Biochemist: We start with an antibody Fv against a DUF5615 domain-containing protein from Halobacteria.

Target: MEYRVLVDENTSPRVAETLRGKGITAEHVHGVLSQGADDDSIATFARTNGYVVLTHDADFLDMEVRDDVPVFYYADDTMDTYAIADRVAAVIELVPDPTDLPPVVNVNEWE

Starting design: VH: QVQLVQSGAEVKKPGASVKVSCKAFGYTFTDLLIHWVRQAPGQGLEWVGWIYPREGNTNYAQKFQGRVTMTRDTSISTAYMELSRLRSDDTAVYYCARLDDDGEYLAIWGQGTMVTVSS VL: DIQMTQSPSSVSASVGDRVTIACRASESGFISLNWYQQRPGKAPQLLIYAASNLQSGVPSRFSGSGSGTDFTLTINSLQPEDFATYYCQQDLGQPYTFGGGTKLEIK

Computed backbone of the complex, before any changes:
């Protein structure tokens, strides 16, 4: 299985393009959903299309909201585009099969 | 202020190679992919590939595999596209382009470089 | 590679007319579909992203719709500046591909 990463609306589209530059399939929500899409719409799209969601929104970690969608989470809003993408890529290298991914991976704690 | 500036027009014979440059201004060159798109006279747009300037990774359209090489020099914020074994049907305007800062579409385009391949 | 088929390849129309341009993708799924306008001698410019969202500064007479494999660009009440060539483009699953273009000409 190959990863597909969906970058949520609170994260720069530059992260998605950086992931693509690293060879990871990625889209930003604004590329695939209408502007103003809520967490339910993002979760539904991700589940339907086999995406892992990259988010800064701690509310998305709630089991009712994410509805079994796996998540890359970052709490540090000062991380730049490259730093976020690099930590996501590091997780993918260590866990090559997305079906083996823990439900939530906090990339701030990945070192 | 964000812009991409390309090298000038080229005239080449069949079998030769051409290298087109694309210099970036007004943003951090290593942050975004540089895409290359060509357009033959009177024809549509054709995506050639991209390069990721930070790491040098590339992705080429299957049609160009084996004939195109994309490189960059980060010290001068410049991307390059080299096309080898030129044929007359490679005659086209070659554009470099990058995505918008806030969207998933090609928003900033270079002015284009006309490459003419003729005997 | 995903193929994008545009129709018609050209259309003649008058100022004030309504024109619809179609784009079909060879595969379905989560298509990120954009529409570009290109004037002669100029680089393409974005009109619509993600099938239906107008780019800032694009007149409201332009609209996009569609999902799955079938997408349309509609121009209501054509203006003289709208006579150009239009391209659909997708970036799903790399590589990126463009439709063959639709040339809109003055009747």
């Amino acid at each position: 299985m190959e990863y597909r990463v969906l970058v949520d609306e609170n994260t720069s589209p530059r992260v998605a393009e950086t992931l693509r530059g690293k060879g990871i399939t990625a889209e930003h929500v604004h590329g695939v959903l209408s502007q103003g899409a809520d967490d339910d719409s993002i979760a539904t799209f991700a589940r339907t299309n086999g995406y892992v969601v990259l988010t800064h929104d701690a509310d998305f970690l709630d089991m009712e909201v994410r509805d079994d969608v796996p998540v890359f989470y970052y709490a540090d809003d000062t991380m730049d585009t490259y730093a976020i993408a690099d930590r996501v890529a590091a997780v993918i290298e260590l866990v090559p099969d997305p079906t083996d991914l823990p439900p939530v991976v906090n990339v701030n704690e990945w070192e | 202020q964000v812009q991409l500036v390309q090298s000038g027009a080229e005239v080449k014979k069949p079998g030769a190679s051409v290298k087109v440059s694309c210099k970036a201004f007004g943003y951090t060159f290593t942050d975004l992919l540089i895409h290359w798109v060509r357009q033959a006279p009177g024809q549509g747009l054709e995506w050639v590939g991209w390069i990721y300037p930070r790491e040098g990774n590339t992705n080429y359209a299957q049609k160009f595999q084996g004939r195109v090489t994309m490189t960059r020099d980060t010290s001068i914020s410049t991307a390059y596209m080299e096309l080898s074994r030129l044929r007359s049907d490679d005659t086209a305007v070659y554009y470099c382009a990058r995505l918008d800062d806030d969207g998933e579409y090609l928003a900033i385009w270079g002015q284009g470089t006309m490459v003419t391949v003729s005997s | 590679d995903i193929q994008m088929t545009q129709s018609p390849s050209s259309v003649s129309a008058s100022v004030g007319d309504r024109v619809t341009i179609a784009c079909r993708a060879s595969e379905s799924g989560f298509i990120s579909l954009n529409w570009y306008q290109q004037r002669p001698g100029k680089a393409p410019q974005l009109l619509i992203y993600a099938a239906s969202n107008l780019q800032s500064g694009v007149p409201s007479r332009f609209s996009g719709s569609g999902s799955g494999t079938d997408f349309t660009l509609t121009i209501n009440s054509l203006q003289p500046e709208d006579f150009a060539t239009y391209y659909c483009q997708q970036d799903l699953g790399q590589p990126y591909t463009f439709g063959g273009g639709t040339k809109l000409e003055i009747k």

How does it sit?

Structural biologist: Every structure and outcome here is a computed prediction, plausible but unverified by measurement. Numbering is sequential along each chain; binder residues carry VH or VL, and all others are the target's.

VH covers the helix bearing Arg14, Glu17, Arg20, Gly21 and Lys22, with salt bridges to its basic residues. Alongside, VL Phe30 lies against Arg4, Phe45, Asn49 and Tyr51, and VL Ser32 hydrogen-bonds to the Gly31 backbone.

Biochemist: Take leucine in place of VL Phe30 and methionine in place of VL Ser32, both in CDR-L1, plus arginine in place of VL Asn53, which grazes Leu33 through Gln35 from CDR-L2. Would ordering that give me a better binder?

Structural biologist: No, a far worse one is predicted, so the start remains the parent. No reliable pose emerges to explain why, though losing an aromatic ring and a small hydrogen-bonding side chain could unseat CDR-L1.

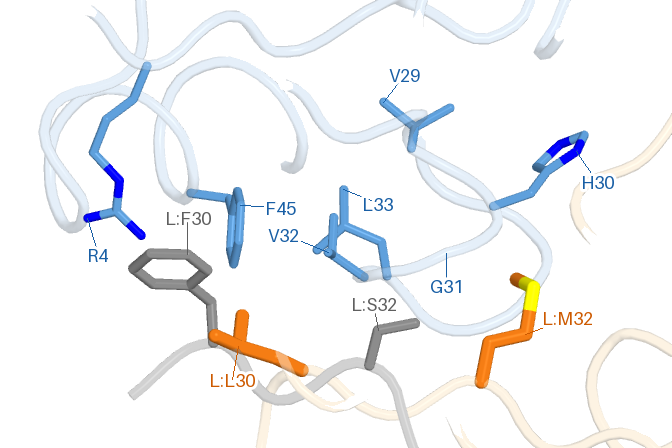
Leucine in place of VL Phe30 and methionine in place of VL Ser32 near Gly31 and Phe45, with old side chains gray, new ones orange and target residues blue. Only one of the repeated predictions is pictured each time, with dashes for its possible hydrogen bonds; the text goes by what most predictions agree on, which may be fewer bonds.

Biochemist: Next are histidine in place of VL-distal VH Leu32, which rests on Arg14, proline in place of VH Leu99, against Glu17, and glutamine in place of VH Glu104, which pairs with Arg20 but lies near Glu27. With only those differences, would binding stay the same?

Structural biologist: No, predicted binding increases, and this becomes the parent. In CDR-H1, VH His32 keeps Arg14 and hydrogen-bonds to Glu17, which loses its bond to VH His35. In CDR-H3, VH Pro99 still meets Glu17, while VH Gln104 and VH Asp101 are left without salt bridges. The new bond and less repulsion from Glu27 may outweigh those losses.

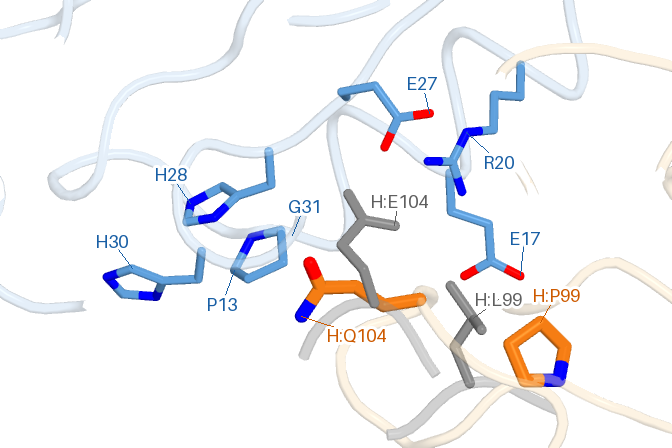
Glutamine in place of VH Glu104 and proline in place of VH Leu99, near Glu17, Arg20 and Glu27.

Biochemist: VH Arg54 in CDR-H2 leans on Tyr82, VL Phe30 now meets Glu27, Val32 and Phe45, and VL Ser32 holds Gly31. Does putting glycine, valine and alanine in their respective places strengthen or weaken the complex?

Structural biologist: It weakens it greatly in the prediction, leaving no dependable pose. Each side chain shrinks, so lost packing is a plausible cause.

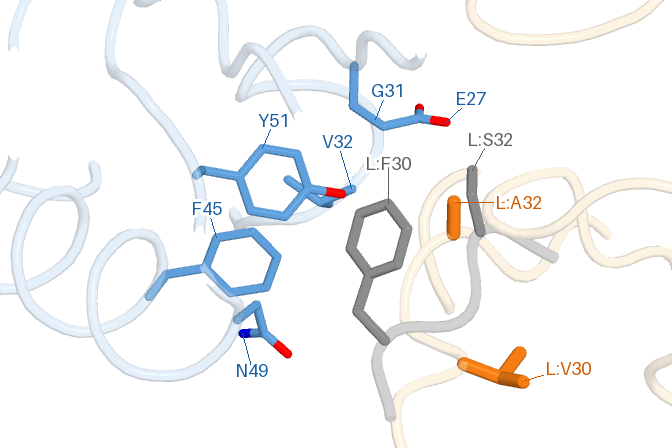
Valine in place of VL Phe30 and alanine in place of VL Ser32, near Gly31, Val32 and Phe45.

Biochemist: Consider phenylalanine in place of VH Tyr52, which covers Gly21 from CDR-H2, and in place of VL Leu92, which skims Glu27 and Tyr51 from CDR-L3. Does that raise, lower or preserve binding?

Structural biologist: It lowers predicted binding. VH Phe52 meets Thr18 and Gly21, and VL Phe92 just reaches Arg4. Meanwhile VH His32 loses its hold on Glu17, a possible cause that I cannot assign to either substitution.

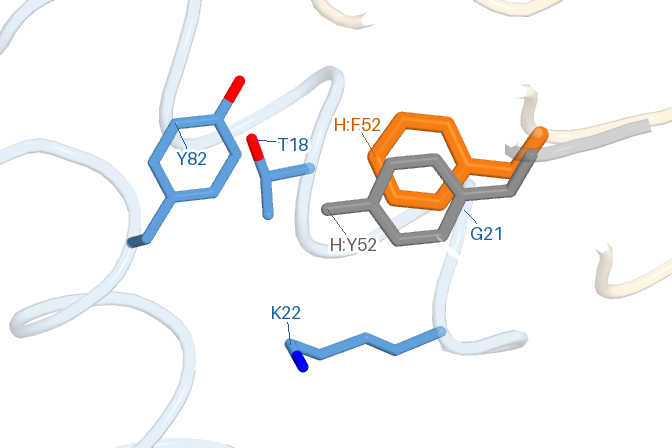
Phenylalanine in place of VH Tyr52, near Thr18 and Gly21.

Biochemist: Would proline in place of VH His32, which contacts Arg14 and bonds to Glu17, give me a better binder?

Structural biologist: No, a far worse one is expected. Proline hardly reaches either residue. It cannot donate a hydrogen bond and may also distort the loop.

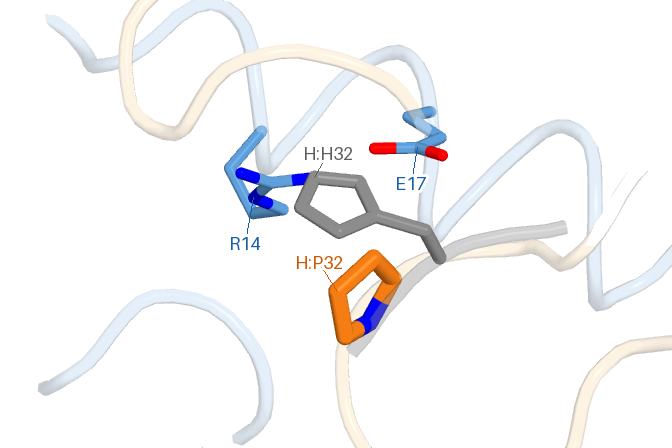
Proline in place of VH His32, near Arg14 and Glu17.

Biochemist: Suppose we put glycine in place of VH Tyr52, over Gly21, isoleucine in place of VL Ser32, bonded to Gly31, and histidine in place of VL Tyr96, which grazes Arg20. Would binding remain the same?

Structural biologist: No, it is predicted to fall sharply. Without a trustworthy pose, I can only suspect an uncovered helix or crowding at Gly31.

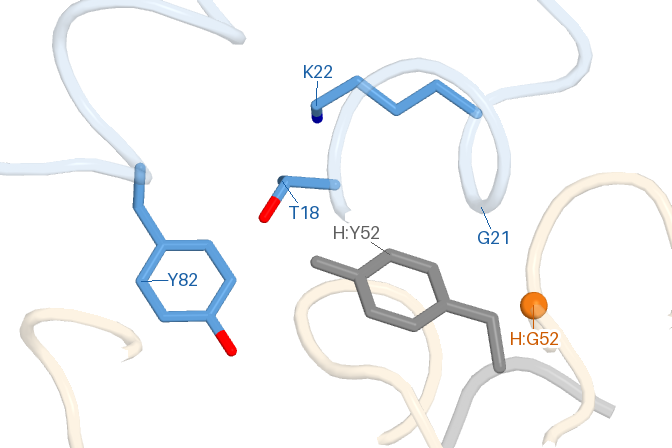
Glycine in place of VH Tyr52, near Thr18, Gly21 and Tyr82.

Biochemist: Does tryptophan in place of VH His32, against Arg14 and Glu17, strengthen or weaken the complex?

Structural biologist: It weakens the modelled complex, though less than proline does. Tryptophan touches both residues but lacks the hydrogen bond, and VH Pro99 loses contact with Glu17. Packing apparently replaces only part of what histidine offers.

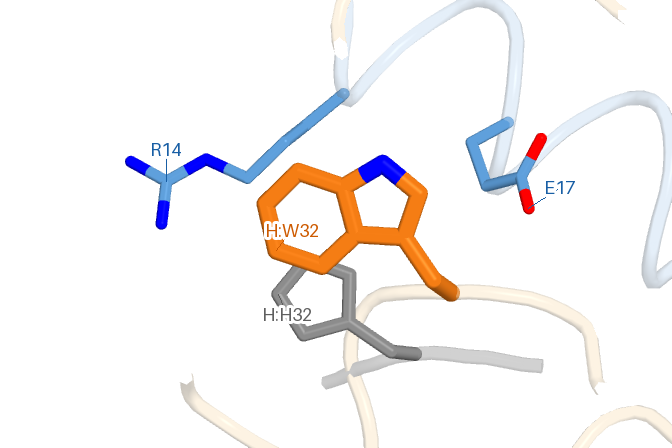
Tryptophan in place of VH His32, near Arg14 and Glu17.

Biochemist: Consider tyrosine in place of both VL Ser32, the partner of Gly31, and VL Gln94, which brushes Arg20. Is binding raised, lowered or preserved?

Structural biologist: Greatly lowered, by prediction. VL Tyr32 trades the Gly31 bond for bonds to Glu27 and Tyr51, and takes over Val32 from VL Phe30. VL Tyr94 finds no lasting contact. New hydrogen bonds may not repay disturbing a close fit, although either substitution could be responsible.

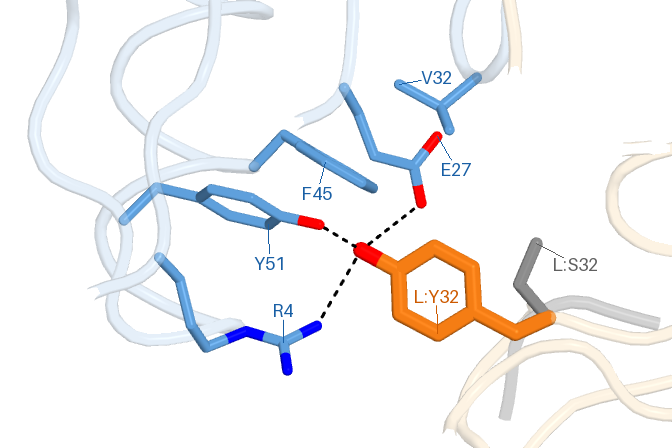
Tyrosine in place of VL Ser32 near Glu27, Val32 and Tyr51, with the old binder laid onto the new pose.

Biochemist: Take threonine in place of VH Tyr52, on Gly21, tyrosine in place of VH Arg54, on Tyr82, and lysine in place of VL Leu92, near Glu27 and Tyr51. Would I be ordering a better binder?

Structural biologist: No, the prediction is much worse. Both VH positions keep their partners, but VL Lys92 lands near the positive Arg4. Repulsion could contribute, as could thinner cover over Gly21.

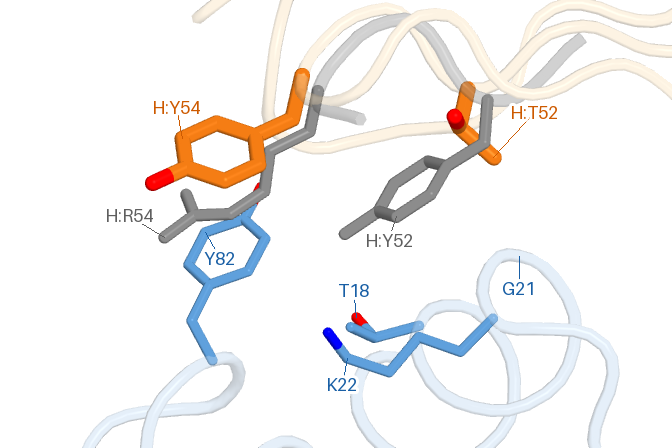
Threonine in place of VH Tyr52 and tyrosine in place of VH Arg54, near Gly21 and Tyr82.

Biochemist: In CDR-L3, put isoleucine in place of VL Gln94, which brushes Arg20, and asparagine in place of VL Pro95, which has no stable contact. Would binding be unchanged?

Structural biologist: No, computed binding increases, making this the parent. VL Ile94 meets Gly23, while VL Asn95 stays off the target. VL Asp91 gains a salt bridge to Arg20, and the VL Gly93 backbone bonds to Arg20 and the Ala26 backbone. Together the substitutions may let the loop settle closer.

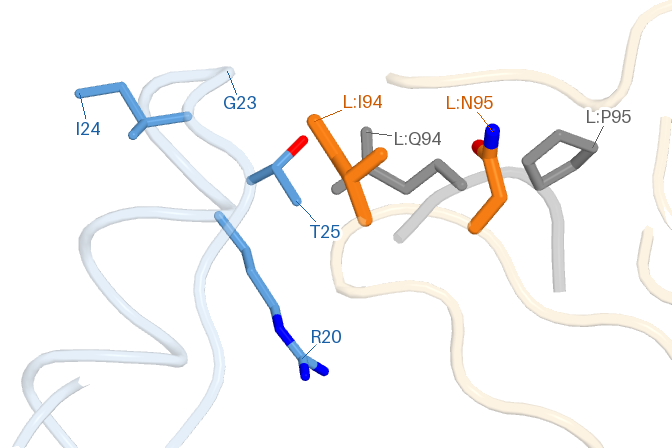
Isoleucine in place of VL Gln94 and asparagine in place of VL Pro95, near Arg20 and Gly23.

Biochemist: VH Asp31 pairs with Arg14 and bonds to Tyr82, VH Tyr52 covers Gly21, and VH Glu55 pairs with Lys22. Do leucine, histidine and tryptophan in their respective places strengthen or weaken the complex?

Structural biologist: They are predicted to weaken it severely, and no convincing pose remains. Removing the acids that face the helix's basic residues is a likely contributor.

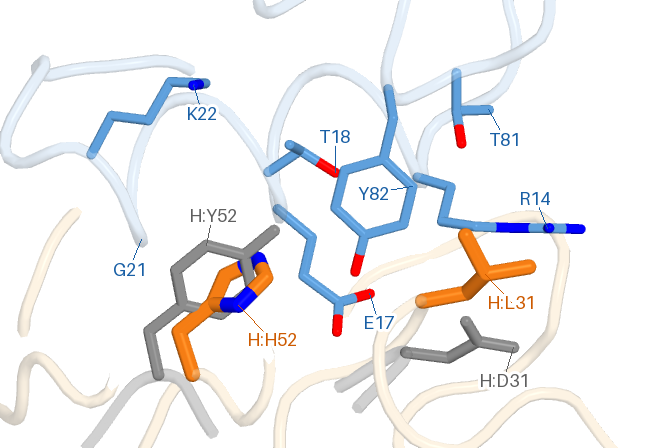
Leucine in place of VH Asp31 and histidine in place of VH Tyr52, near Arg14, Gly21 and Tyr82.

Biochemist: Consider aspartate in place of VH Leu33, which lies against Glu17 and bonds to it through the backbone. Add leucine in place of VH Tyr52, on Gly21, and asparagine in place of VL Ser32, on Gly31. Does binding rise, fall or hold?

Structural biologist: Predicted binding falls steeply, and the pose shifts. VH Asp33 keeps the backbone bond but brings negative charge beside Glu17. VH Leu52 only skims the helix, while VL Asn32 retains the Gly31 bond. Repulsion and poorer packing probably combine.

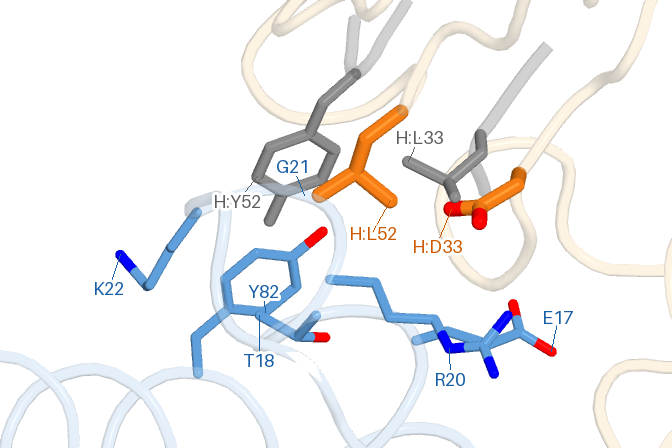
Leucine in place of VH Tyr52 and aspartate in place of VH Leu33, near Glu17 and Gly21.

Biochemist: Would I get a better binder with glutamate in place of VH Trp50, which covers Arg20 and Gly21, and glutamine in place of VH Glu55, the partner of Lys22?

Structural biologist: No, a far worse one is predicted. VH Glu50 scarcely reaches Arg20, VH Gln55 keeps only a hydrogen bond to Lys22, and VH Asn57 loses its bond to the Gly21 backbone. Losing the broad ring and the salt bridge may both matter.

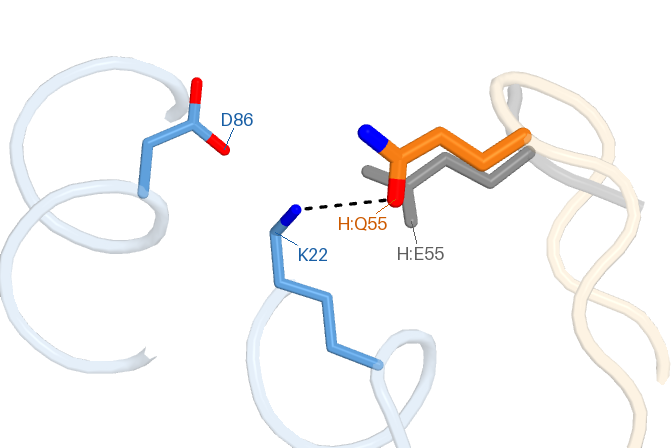
Glutamine in place of VH Glu55, near Lys22 and Asp86.

Biochemist: VL Gly29 in CDR-L1 just reaches Asn49. If valine in its place were the only difference, would binding remain the same?

Structural biologist: No, it is predicted to increase, and this becomes the parent. Valine makes no persistent contact. Elsewhere VH Gln104 engages Glu17 and the Pro13 backbone, Tyr82 switches its bond from VH Asp31 to VH Glu55, and VL Asp91 loses its salt bridge. The contacts offer no clear explanation; valine might restrict the loop's motion.

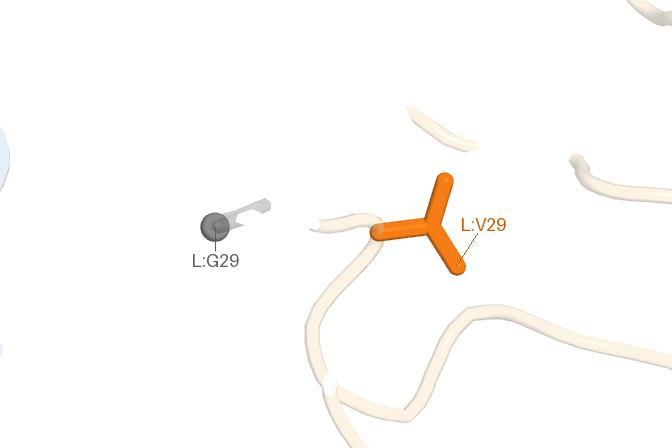
Valine in place of VL Gly29, with the old binder laid onto the new pose and no target residue close enough to draw.

Biochemist: Does tryptophan in place of VL Gly93, whose backbone now bonds to Arg20 and Glu27, strengthen or weaken the complex?

Structural biologist: It weakens the predicted complex. Those bonds disappear and tryptophan only grazes Arg4, Arg20 and Thr25, although the VL Leu92 backbone picks up Arg20. Glycine probably allows a closer approach.

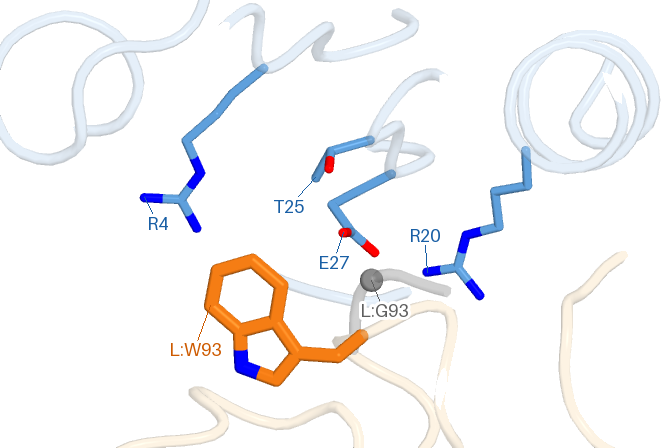
Tryptophan in place of VL Gly93, near Arg4, Arg20, Thr25 and Glu27.

Biochemist: Consider valine in place of VL Ile94, now resting on Arg20. Does it raise, lower or preserve binding?

Structural biologist: It roughly preserves predicted binding, so the parent stays. Valine also rests on Arg20, suggesting that isoleucine's extra carbon adds little.

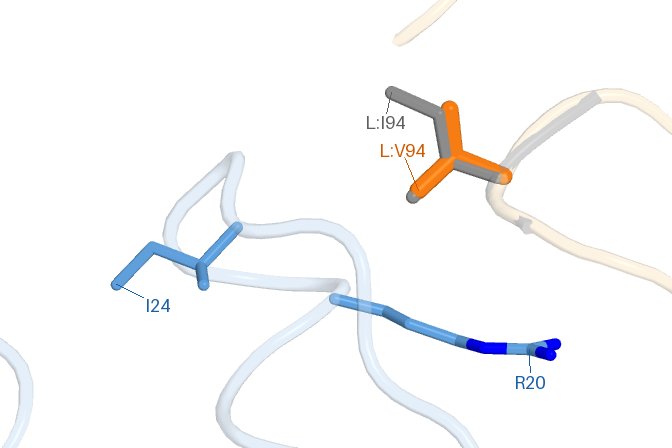
Valine in place of VL Ile94, near Arg20 and Ile24.

Biochemist: Which design is best overall?

Structural biologist: The one carrying VH His32, VH Pro99, VH Gln104, VL Val29, VL Ile94 and VL Asn95. It has a confidently modelled interface and is predicted to bind far better than the start.

Final design: VH: QVQLVQSGAEVKKPGASVKVSCKAFGYTFTDHLIHWVRQAPGQGLEWVGWIYPREGNTNYAQKFQGRVTMTRDTSISTAYMELSRLRSDDTAVYYCARPDDDGQYLAIWGQGTMVTVSS VL: DIQMTQSPSSVSASVGDRVTIACRASESVFISLNWYQQRPGKAPQLLIYAASNLQSGVPSRFSGSGSGTDFTLTINSLQPEDFATYYCQQDLGINYTFGGGTKLEIK

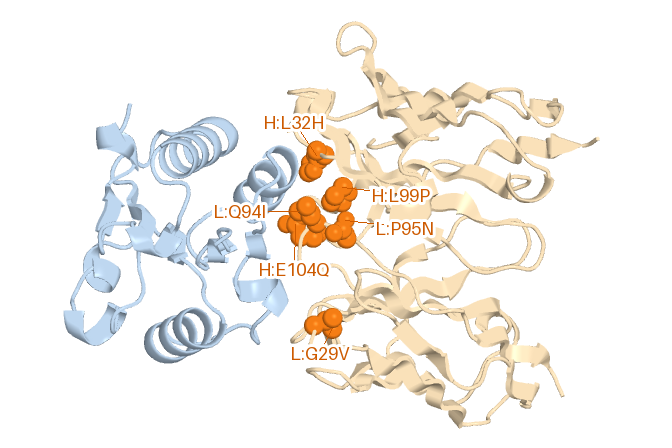
The whole final complex, with the target pale blue, the binder pale orange and side chains that differ from the start as orange spheres.

Biochemist: What does this target want from a binder?

Structural biologist: Along the helix, the predictions favor acids at VH 31 and VH 55 for Arg14 and Lys22, histidine at VH 32 for Glu17, and the broad rings of VH Trp50 and VH Tyr52 over Gly21. Beside it, they favor an aromatic at VL 30 against Val32 and Phe45, and a small serine at VL 32 for the Gly31 backbone. Around Arg20, they favor glycine at VL 93 and a branched aliphatic at VL 94. Valine at VL 29 seems to help indirectly.

They disfavor acid beside Glu17, positive charge beside Arg4, proline or tryptophan at VH 32, and bulk at VL 32 or VL 93. Only VH 32, VL 29, VL 93 and VL 94 are changed on their own, so the other preferences are less certain.